Client: The target is glutamate synthase [NADPH] large chain, possibly just one domain of it: MAEEPIVALVGPYQVDLVAGTPYLYCRCGRSQQQPFCDGSHQGTSFEPMSFTVDYSGTFNICGCKQTDDQPFCDGSHLLL

The starting antibody Fv is: VH: QVQLQQSGPELEKPGASVKISCKASGYTFTKRAINWVKQSHGKSLEWIGLIFPRRDKSSYNQKFRGKATLTVDKSSSTAYMDLLSLTSEDSAVYFCARNGKSSPGFAYWGSGTPVTVSS VL: DIELTQSPAIMSASPGEKVTMTCSASSSSWFIHWYQQKSGTSPKRWIYDTSRLSSGVPGRFSGSGSGNSYSLTISSVEAEDDATYYCQQLGGEEMTFGSGTKVEIK

The predicted pose of the binder on its target:
Amino acid sequence: MAEEPIVALVGPYQVDLVAGTPYLYCRCGRSQQQPFCDGSHQGTSFEPMSFTVDYSGTFNICGCKQTDDQPFCDGSHLLL
Amino acid sequence: QVQLQQSGPELEKPGASVKISCKASGYTFTKRAINWVKQSHGKSLEWIGLIFPRRDKSSYNQKFRGKATLTVDKSSSTAYMDLLSLTSEDSAVYFCARNGKSSPGFAYWGSGTPVTVSS
Amino acid sequence: DIELTQSPAIMSASPGEKVTMTCSASSSSWFIHWYQQKSGTSPKRWIYDTSRLSSGVPGRFSGSGSGNSYSLTISSVEAEDDATYYCQQLGGEEMTFGSGTKVEIK
């Protein structure tokens, strides 16, 4: 059976990001440092996602882990 | 480039149903949700719900449960909204809308479909 | 249910005046987006993520706010700014639009 991510938050995490800086998004939902990877994916079928942003500012990062637009919130939490 | 082309105006009788279409072009249809918005005469904007085409799953504003049904046809890149059991309160302009790429909020809107329910 | 209250409902301004309108949420918001709508047309996304201007939006527009209170400011209004402005937010259970602020330019 396919392993499913844990819903970390029903909604986005609002985080300040710096343009060009690489970040590591938690896809499994297990991280204690959401929305970012802390290594908790080890032993699961999930891998974290590396990403950057084009401008510095506050971003809405998916907490439910269901988005079609990883790592950004797209409203998928509304399906829960 | 991104376009949402809506079907034309509808005139219906109370108790009838109507199906409104929103044909998407200029992007990969299955990657973005289509939202639906009602605008009654005199200005209110009301979010009706959204549909995620890849998953064929919808979420509705509680106010519109039982009134609106959202569907998609992936092969034609078209989203549909059915309005059921029409009353005069359903007379409005209905919009489809999509979030921006990598930016939130409805960056793209259809031109709107007027629905008039006459007695 | 999250409610968005916009104030004032209607305002008048002369060209060159500074105007500010507000959007108050009944509970903490993730972000507020703003839309401009002219009579007979579809809304246009104007400001997103509280303060970011959409492409083509003049620099006289700005957005600010946090938590439960947000504002849209036009530093020096022009005739083309005659429109209704709506705020919007995404909540945990639904999206909500504000009631709108109609700006009339004399």

Consultant: All structures and outcomes here are computed predictions, with no experiment behind them.

Client: The first step makes HC S58A and LC G92I, numbering sequentially along the heavy (HC) and light (LC) chains and leaving target residues unprefixed. The serine grazes L79, and the glycine grazes V10, H77 and L78. What happens?

Consultant: The pair is predicted to be helpful, and this design becomes the incumbent. Both new residues make the same faint contacts, so the interface does not explain the gain.

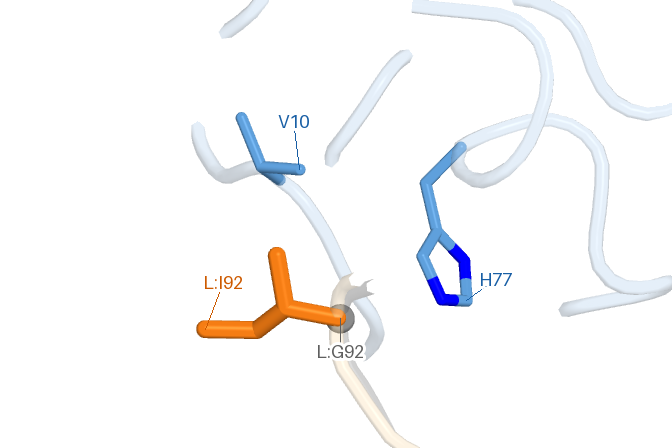
LC G92I near V10 and H77, with the old residue gray, the new one orange and target residues blue. In every panel, a dashed line is a polar contact in that particular model; the text follows the consensus of the predictions, so the two can differ.

Client: Next come HC K31Y, HC R32Y, HC S102N and LC E94V. The lysine brushes D68, the arginine forms a salt bridge with D69, the serine has a backbone hydrogen bond to D69 and rests on F72, and the glutamate brushes L78.

Consultant: These are predicted to be harmful, so the incumbent stays. HC Y32 loses steady contact, while the other positions behave as before. Removing the positive partner of acidic D69 is the likely cost.

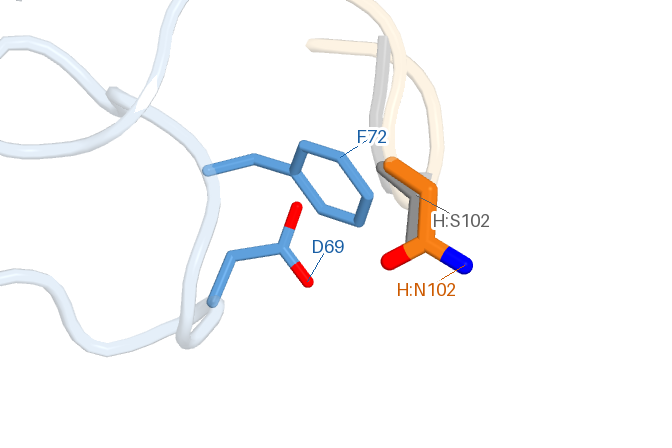
HC S102N with target D69 and F72.

Client: What about HC P104Q and LC E93T? The proline only skims N60, and the glutamate L78.

Consultant: They are predicted to be helpful, and both carry forward. HC Q104 lies against C73 and hydrogen bonds to its backbone, while LC T93 still skims L78. The new hold on C73 may outweigh a lost hydrogen bond between LC D49 and N60.

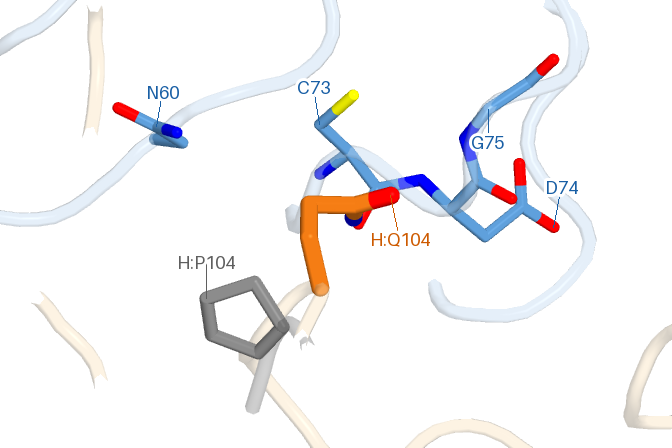
HC P104Q with target N60, C73, D74 and G75.

Client: Now HC S102G, HC Q104T, LC S29V and LC S54A. HC S102 contacts D69 and F72, HC Q104 holds C73, and neither LC serine has a steady partner.

Consultant: Predicted to be helpful, this set gives the new incumbent. HC G102 keeps the backbone bond to D69 but leaves F72. HC T104 gives up the hydrogen bond and nestles against both C73 and D74, and LC W30 gains packing on H77. The substituted LC positions remain out of contact. Compact threonine may fit this target loop well, though its share cannot be separated.

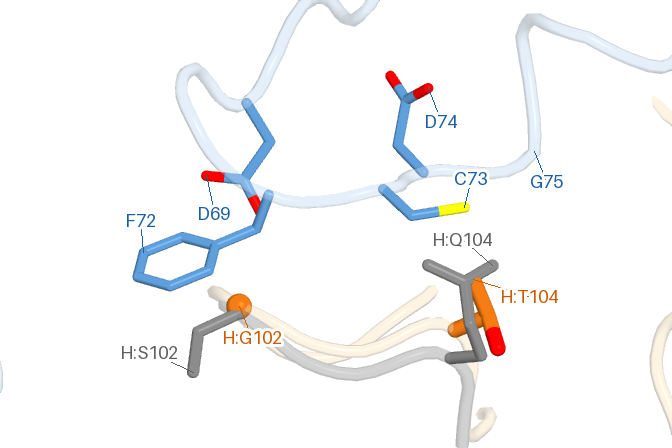
HC Q104T and HC S102G with target D69, F72, C73 and D74.

Client: How do HC R55H and LC G91T fare? The arginine pairs with D68 and hydrogen bonds to S76 and the Q66 backbone. The glycine's backbone bonds to H77.

Consultant: They are predicted to be very harmful and are dropped. HC H55 merely leans on L79, whereas LC T91 keeps its bond. Histidine is probably too short, and too seldom charged, to sustain the arginine's polar network.

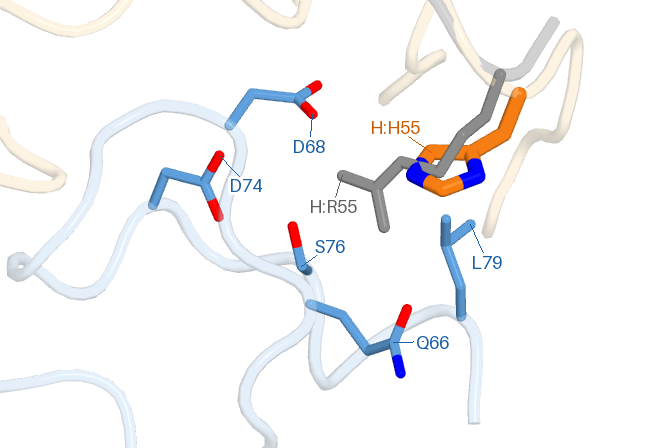
HC R55H with target Q66, D68, S76 and L79.

Client: Take HC N99R, HC S103D, LC G91R and LC T93I. The asparagine hydrogen bonds to the D74 backbone, and the glycine to H77. The serine lightly touches D69 and C73, and the threonine L78.

Consultant: The incumbent stands, as this step is predicted to be strongly harmful. HC D103 bonds to N60 and LC I93 changes little, but HC R99 and LC R91 both lose their hydrogen bonds, and HC T104 comes off C73 and D74. The long arginines may crowd a close fit.

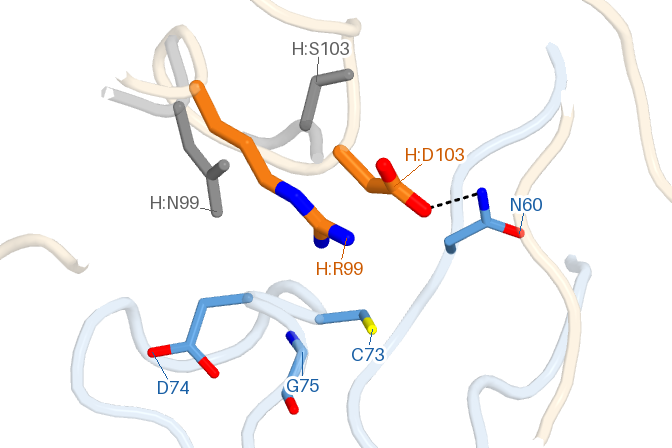
HC N99R and HC S103D with target N60, C73 and D74.

Client: And HC R54S, HC S59N, HC G100Y and HC G102D? In order, the old residues form a salt bridge with D68, bond to and rest on L78, graze D69, and bond to D69.

Consultant: That combination is predicted to be harmful and is set aside. HC S54 offers D68 only a hydrogen bond, HC N59 preserves the L78 contacts, and HC Y100 finds no steady partner. HC D102 keeps its bond and reaches F72, but puts negative charge beside D69. Poorer charge matching is a plausible cause.

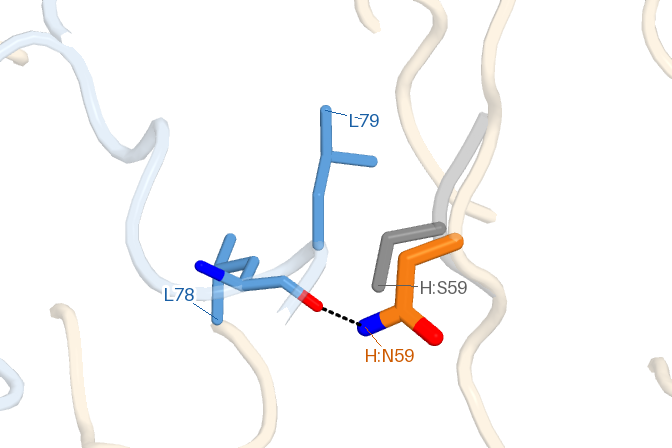
HC S59N with target L78 and L79.

Client: Then HC T30Y, HC F52L, LC W30H and LC M95F. The phenylalanine covers D74, G75, S76 and L79. The tryptophan covers G11, P12, Q14 and H77, with a backbone bond to Q14. The threonine brushes D68, and the methionine L78.

Consultant: This is predicted to be severely harmful, and nothing is kept. No reliable binding arrangement emerges, so there are no new contacts to read. Shrinking two broad aromatic side chains may remove too much packing surface.

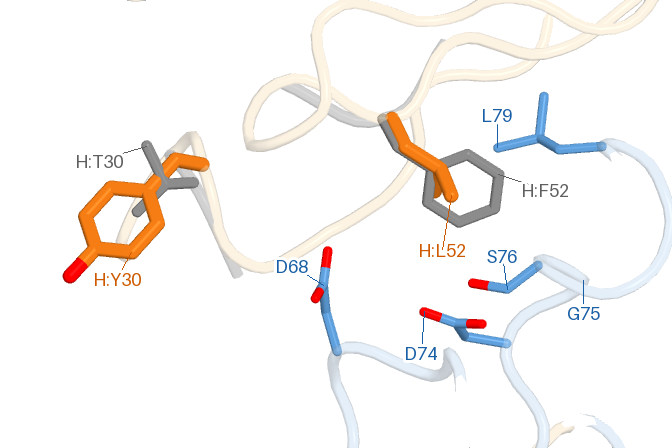
HC F52L and HC T30Y with target D68, D74, S76 and L79.

Client: What follows from HC N99T and LC F31K? The asparagine bonds to the D74 backbone, and the phenylalanine sits against N60.

Consultant: Together they are predicted to be very harmful, leaving the incumbent in place. HC T99 loses steady contact, LC K31 only skims T58, F59 and N60, and HC T104 loses its packing. Threonine may lack the reach for the bond, and lysine lacks a flat face for N60.

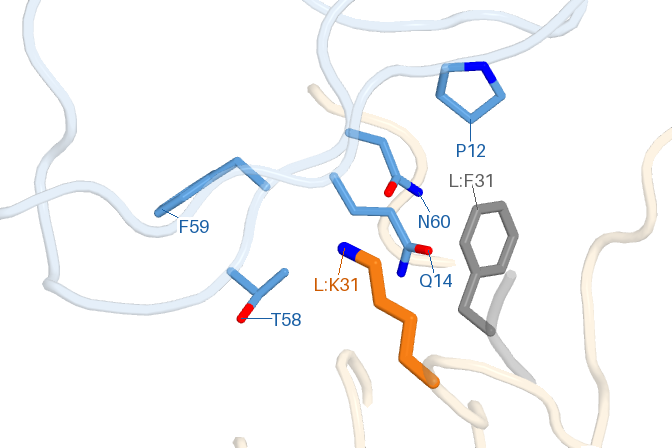
LC F31K with target T58, F59 and N60.

Client: Consider LC D49F and LC T93V. The aspartate now just grazes N60, and the threonine grazes L78.

Consultant: These substitutions are predicted to be highly harmful and are discarded. LC F49 settles on N60, LC V93 stays peripheral, and HC S103 gains bonds to the C73 backbone. However, HC N99 loses its D74 bond, and packing slips at HC R32 and HC T104. The added ring may displace the neighboring HC loop.

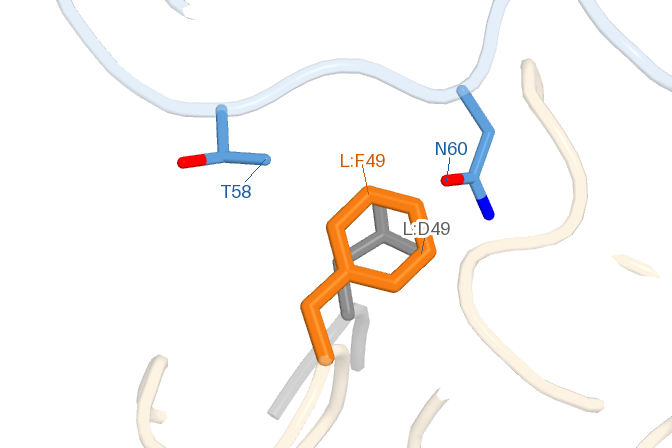
LC D49F with target T58 and N60.

Client: How about LC R52G and LC L90I? The arginine lies against Y55, and the leucine against H77 and L78.

Consultant: The step is predicted to be harmful, so neither is adopted. LC I90 retains both partners, but LC G52 lets go of Y55. That loss or isoleucine's different branching may be responsible, despite new contacts from LC D49 to N60 and LC M95 to L78.

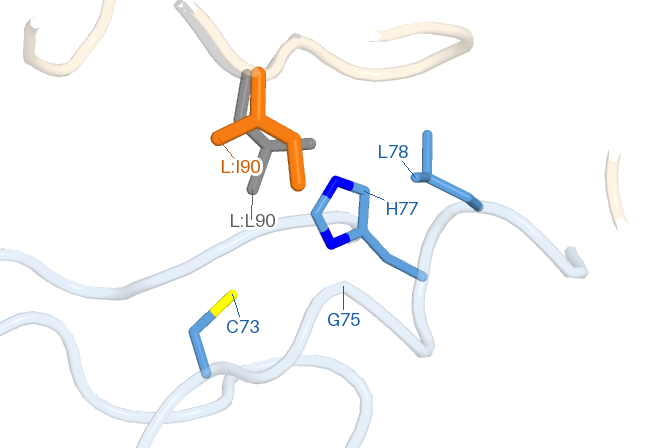
LC L90I with target H77 and L78.

Client: Now HC F52Y comes with HC R55H. The phenylalanine spans D74 to S76 plus L79, and the arginine engages Q66, D68 and S76.

Consultant: The pair is predicted to be very harmful, and the incumbent holds. HC Y52 adds hydrogen bonds to D74 and S76, yet HC H55 has no steady contact. Both steps containing this histidine fare badly, which points to the lost arginine network, although neither isolates it.

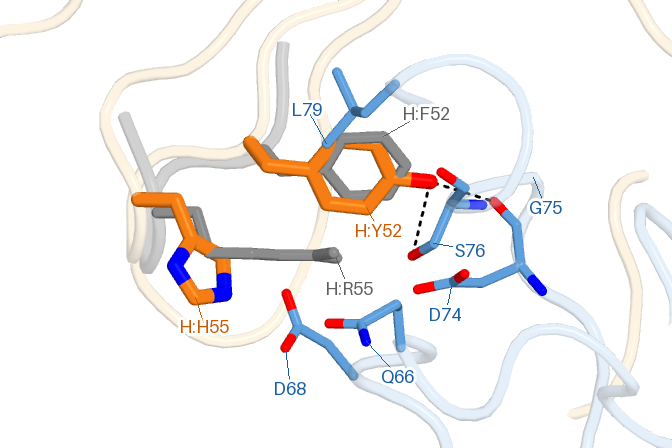
HC F52Y and HC R55H with target Q66, D68, D74 and S76.

Client: What of HC K31N, HC R54A, HC G102Y and LC F31A? The lysine brushes D68, the arginine pairs with it, the glycine bonds to D69, and the phenylalanine rests on N60.

Consultant: They are predicted to be strongly harmful and go no further. HC N31 still brushes D68, but the alanines surrender the salt bridge and the N60 packing. HC Y102 reaches V53, D54, Y55, F59 and F72, while HC N99 and HC T104 lose their holds. The tyrosine may pull its loop out of position.

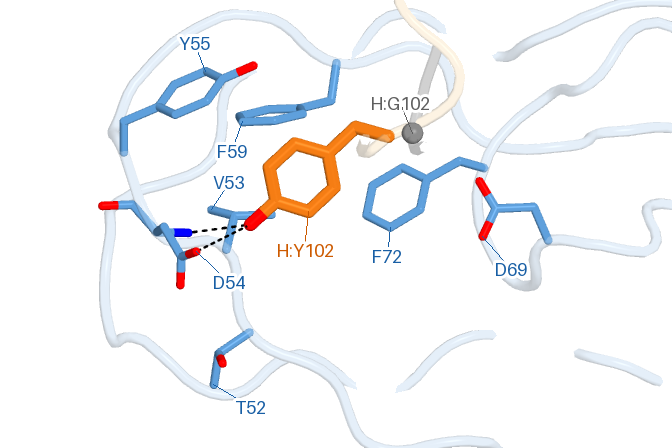
HC G102Y with target V53, D54, Y55, F59 and F72.

Client: Next are HC F52W, HC K101P, HC G102L and LC G91S. The phenylalanine covers D74 to S76 and L79, the lysine skims D69, and the glycines bond to D69 and H77 respectively.

Consultant: Predicted to be markedly harmful, the set is rejected. HC W52 bonds to D74 and S76, LC S91 keeps its bond, and HC P101 has no steady partner. HC L102 trades D69 for Y55, F59 and F72, and the HC N99 bond disappears, as does HC L50 packing on L78. Extra bulk plausibly distorts the fit.

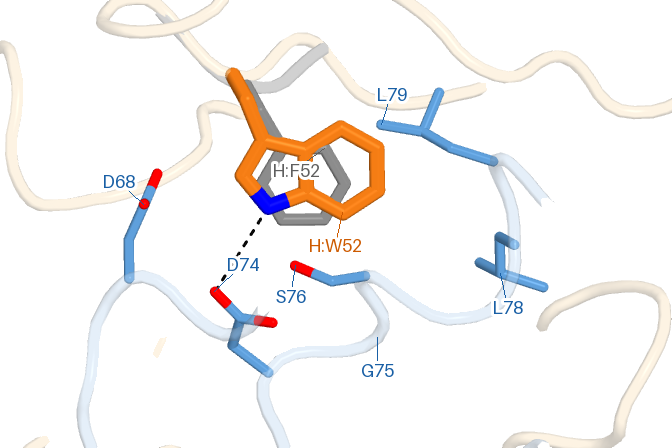
HC F52W with target D74, G75, S76 and L79.

Client: And HC T104V, HC G105A, LC A54S and LC I92L? The threonine sits on C73 and D74, the isoleucine grazes V10, H77 and L78, and the others lack steady contacts.

Consultant: These are predicted to be harmful, so the incumbent remains. HC V104 packs as threonine does, LC L92 settles on V10, and the other two stay out of contact. LC W30 loses its H77 packing, which may matter, but the contacts give no clear explanation.

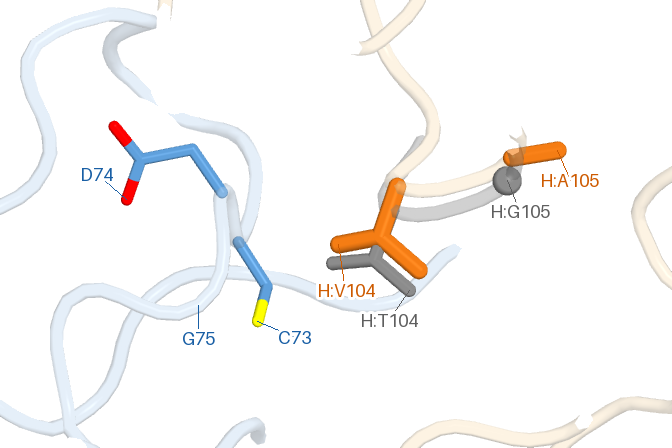
HC T104V and HC G105A with target C73, D74 and G75.

Client: Take HC N99I, HC G102A, LC S51N and LC I92V. The asparagine bonds to D74 and the glycine to D69. The serine has no steady partner, and the isoleucine only faint ones.

Consultant: This step is predicted to be very harmful and is not retained. HC I99 touches D74 without bonding, HC A102 keeps its bond and adds F72, and the substituted LC positions change little. HC T104 loses its packing, as with every replacement of HC N99, suggesting that the asparagine helps seat the loop.

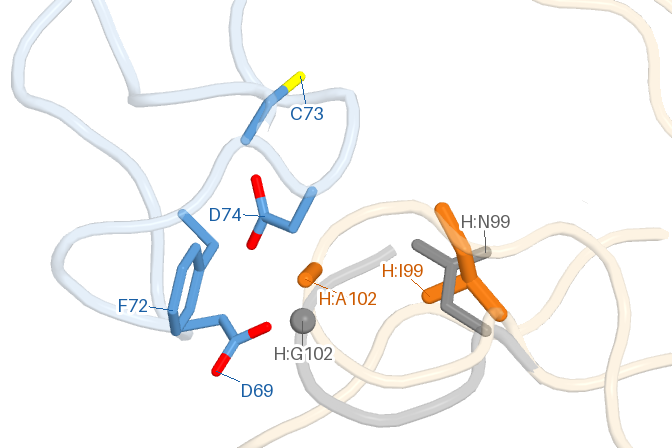
HC G102A and HC N99I with target D69, F72, C73 and D74.

Client: What do HC R55K and LC R52D do? The HC arginine engages Q66, D68 and S76, and the LC arginine rests on Y55.

Consultant: They are predicted to be harmless, with about the same result, so the incumbent stays. HC K55 reproduces the salt bridge and hydrogen bonds, and LC D52 both touches and bonds to Y55. A long, positive side chain seems sufficient at HC 55.

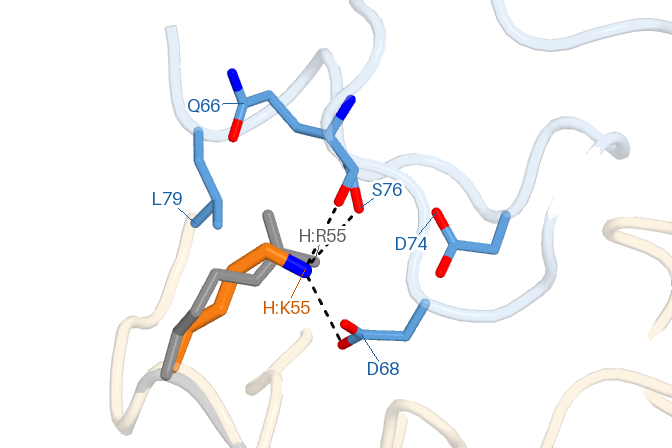
HC R55K with target Q66, D68 and S76.

Client: Which design is best overall?

Consultant: The incumbent from the fourth step, whose predicted interface is confident and far better than the starting one. It carries HC S58A, HC S102G, HC P104T, LC S29V, LC S54A, LC G92I and LC E93T: VH: QVQLQQSGPELEKPGASVKISCKASGYTFTKRAINWVKQSHGKSLEWIGLIFPRRDKASYNQKFRGKATLTVDKSSSTAYMDLLSLTSEDSAVYFCARNGKGSTGFAYWGSGTPVTVSS VL: DIELTQSPAIMSASPGEKVTMTCSASSSVWFIHWYQQKSGTSPKRWIYDTSRLASGVPGRFSGSGSGNSYSLTISSVEAEDDATYYCQQLGITEMTFGSGTKVEIK

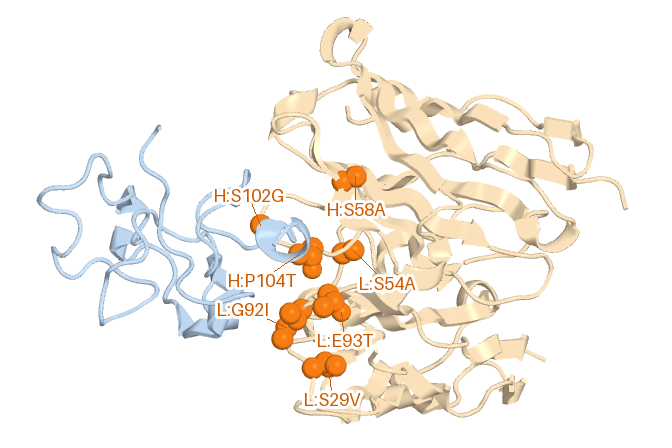
The final complex, with the target pale blue, the binder pale orange and side chains that differ from the start as orange spheres.

Client: So what does this target want from a binder?

Consultant: The predictions favor positive charge facing D68 and D69: HC R32, HC R54, and arginine or lysine at HC 55. They favor a compact loop along D69, C73 and D74, built on HC N99, HC G102 and HC T104. Aromatic faces at HC F52, LC W30 and LC F31 supply packing, while HC W47, HC L50 and LC L90 surround L78, LC G91 bonds to H77, and LC 52 reaches Y55.

They disfavor removing those positive charges, shrinking those rings, replacing HC N99, or putting bulky residues at HC 102 or LC 49. Since substitutions always come in groups here, each preference is an inference, but new contacts repeatedly fail to make up for unseating the HC loop from C73 and D74.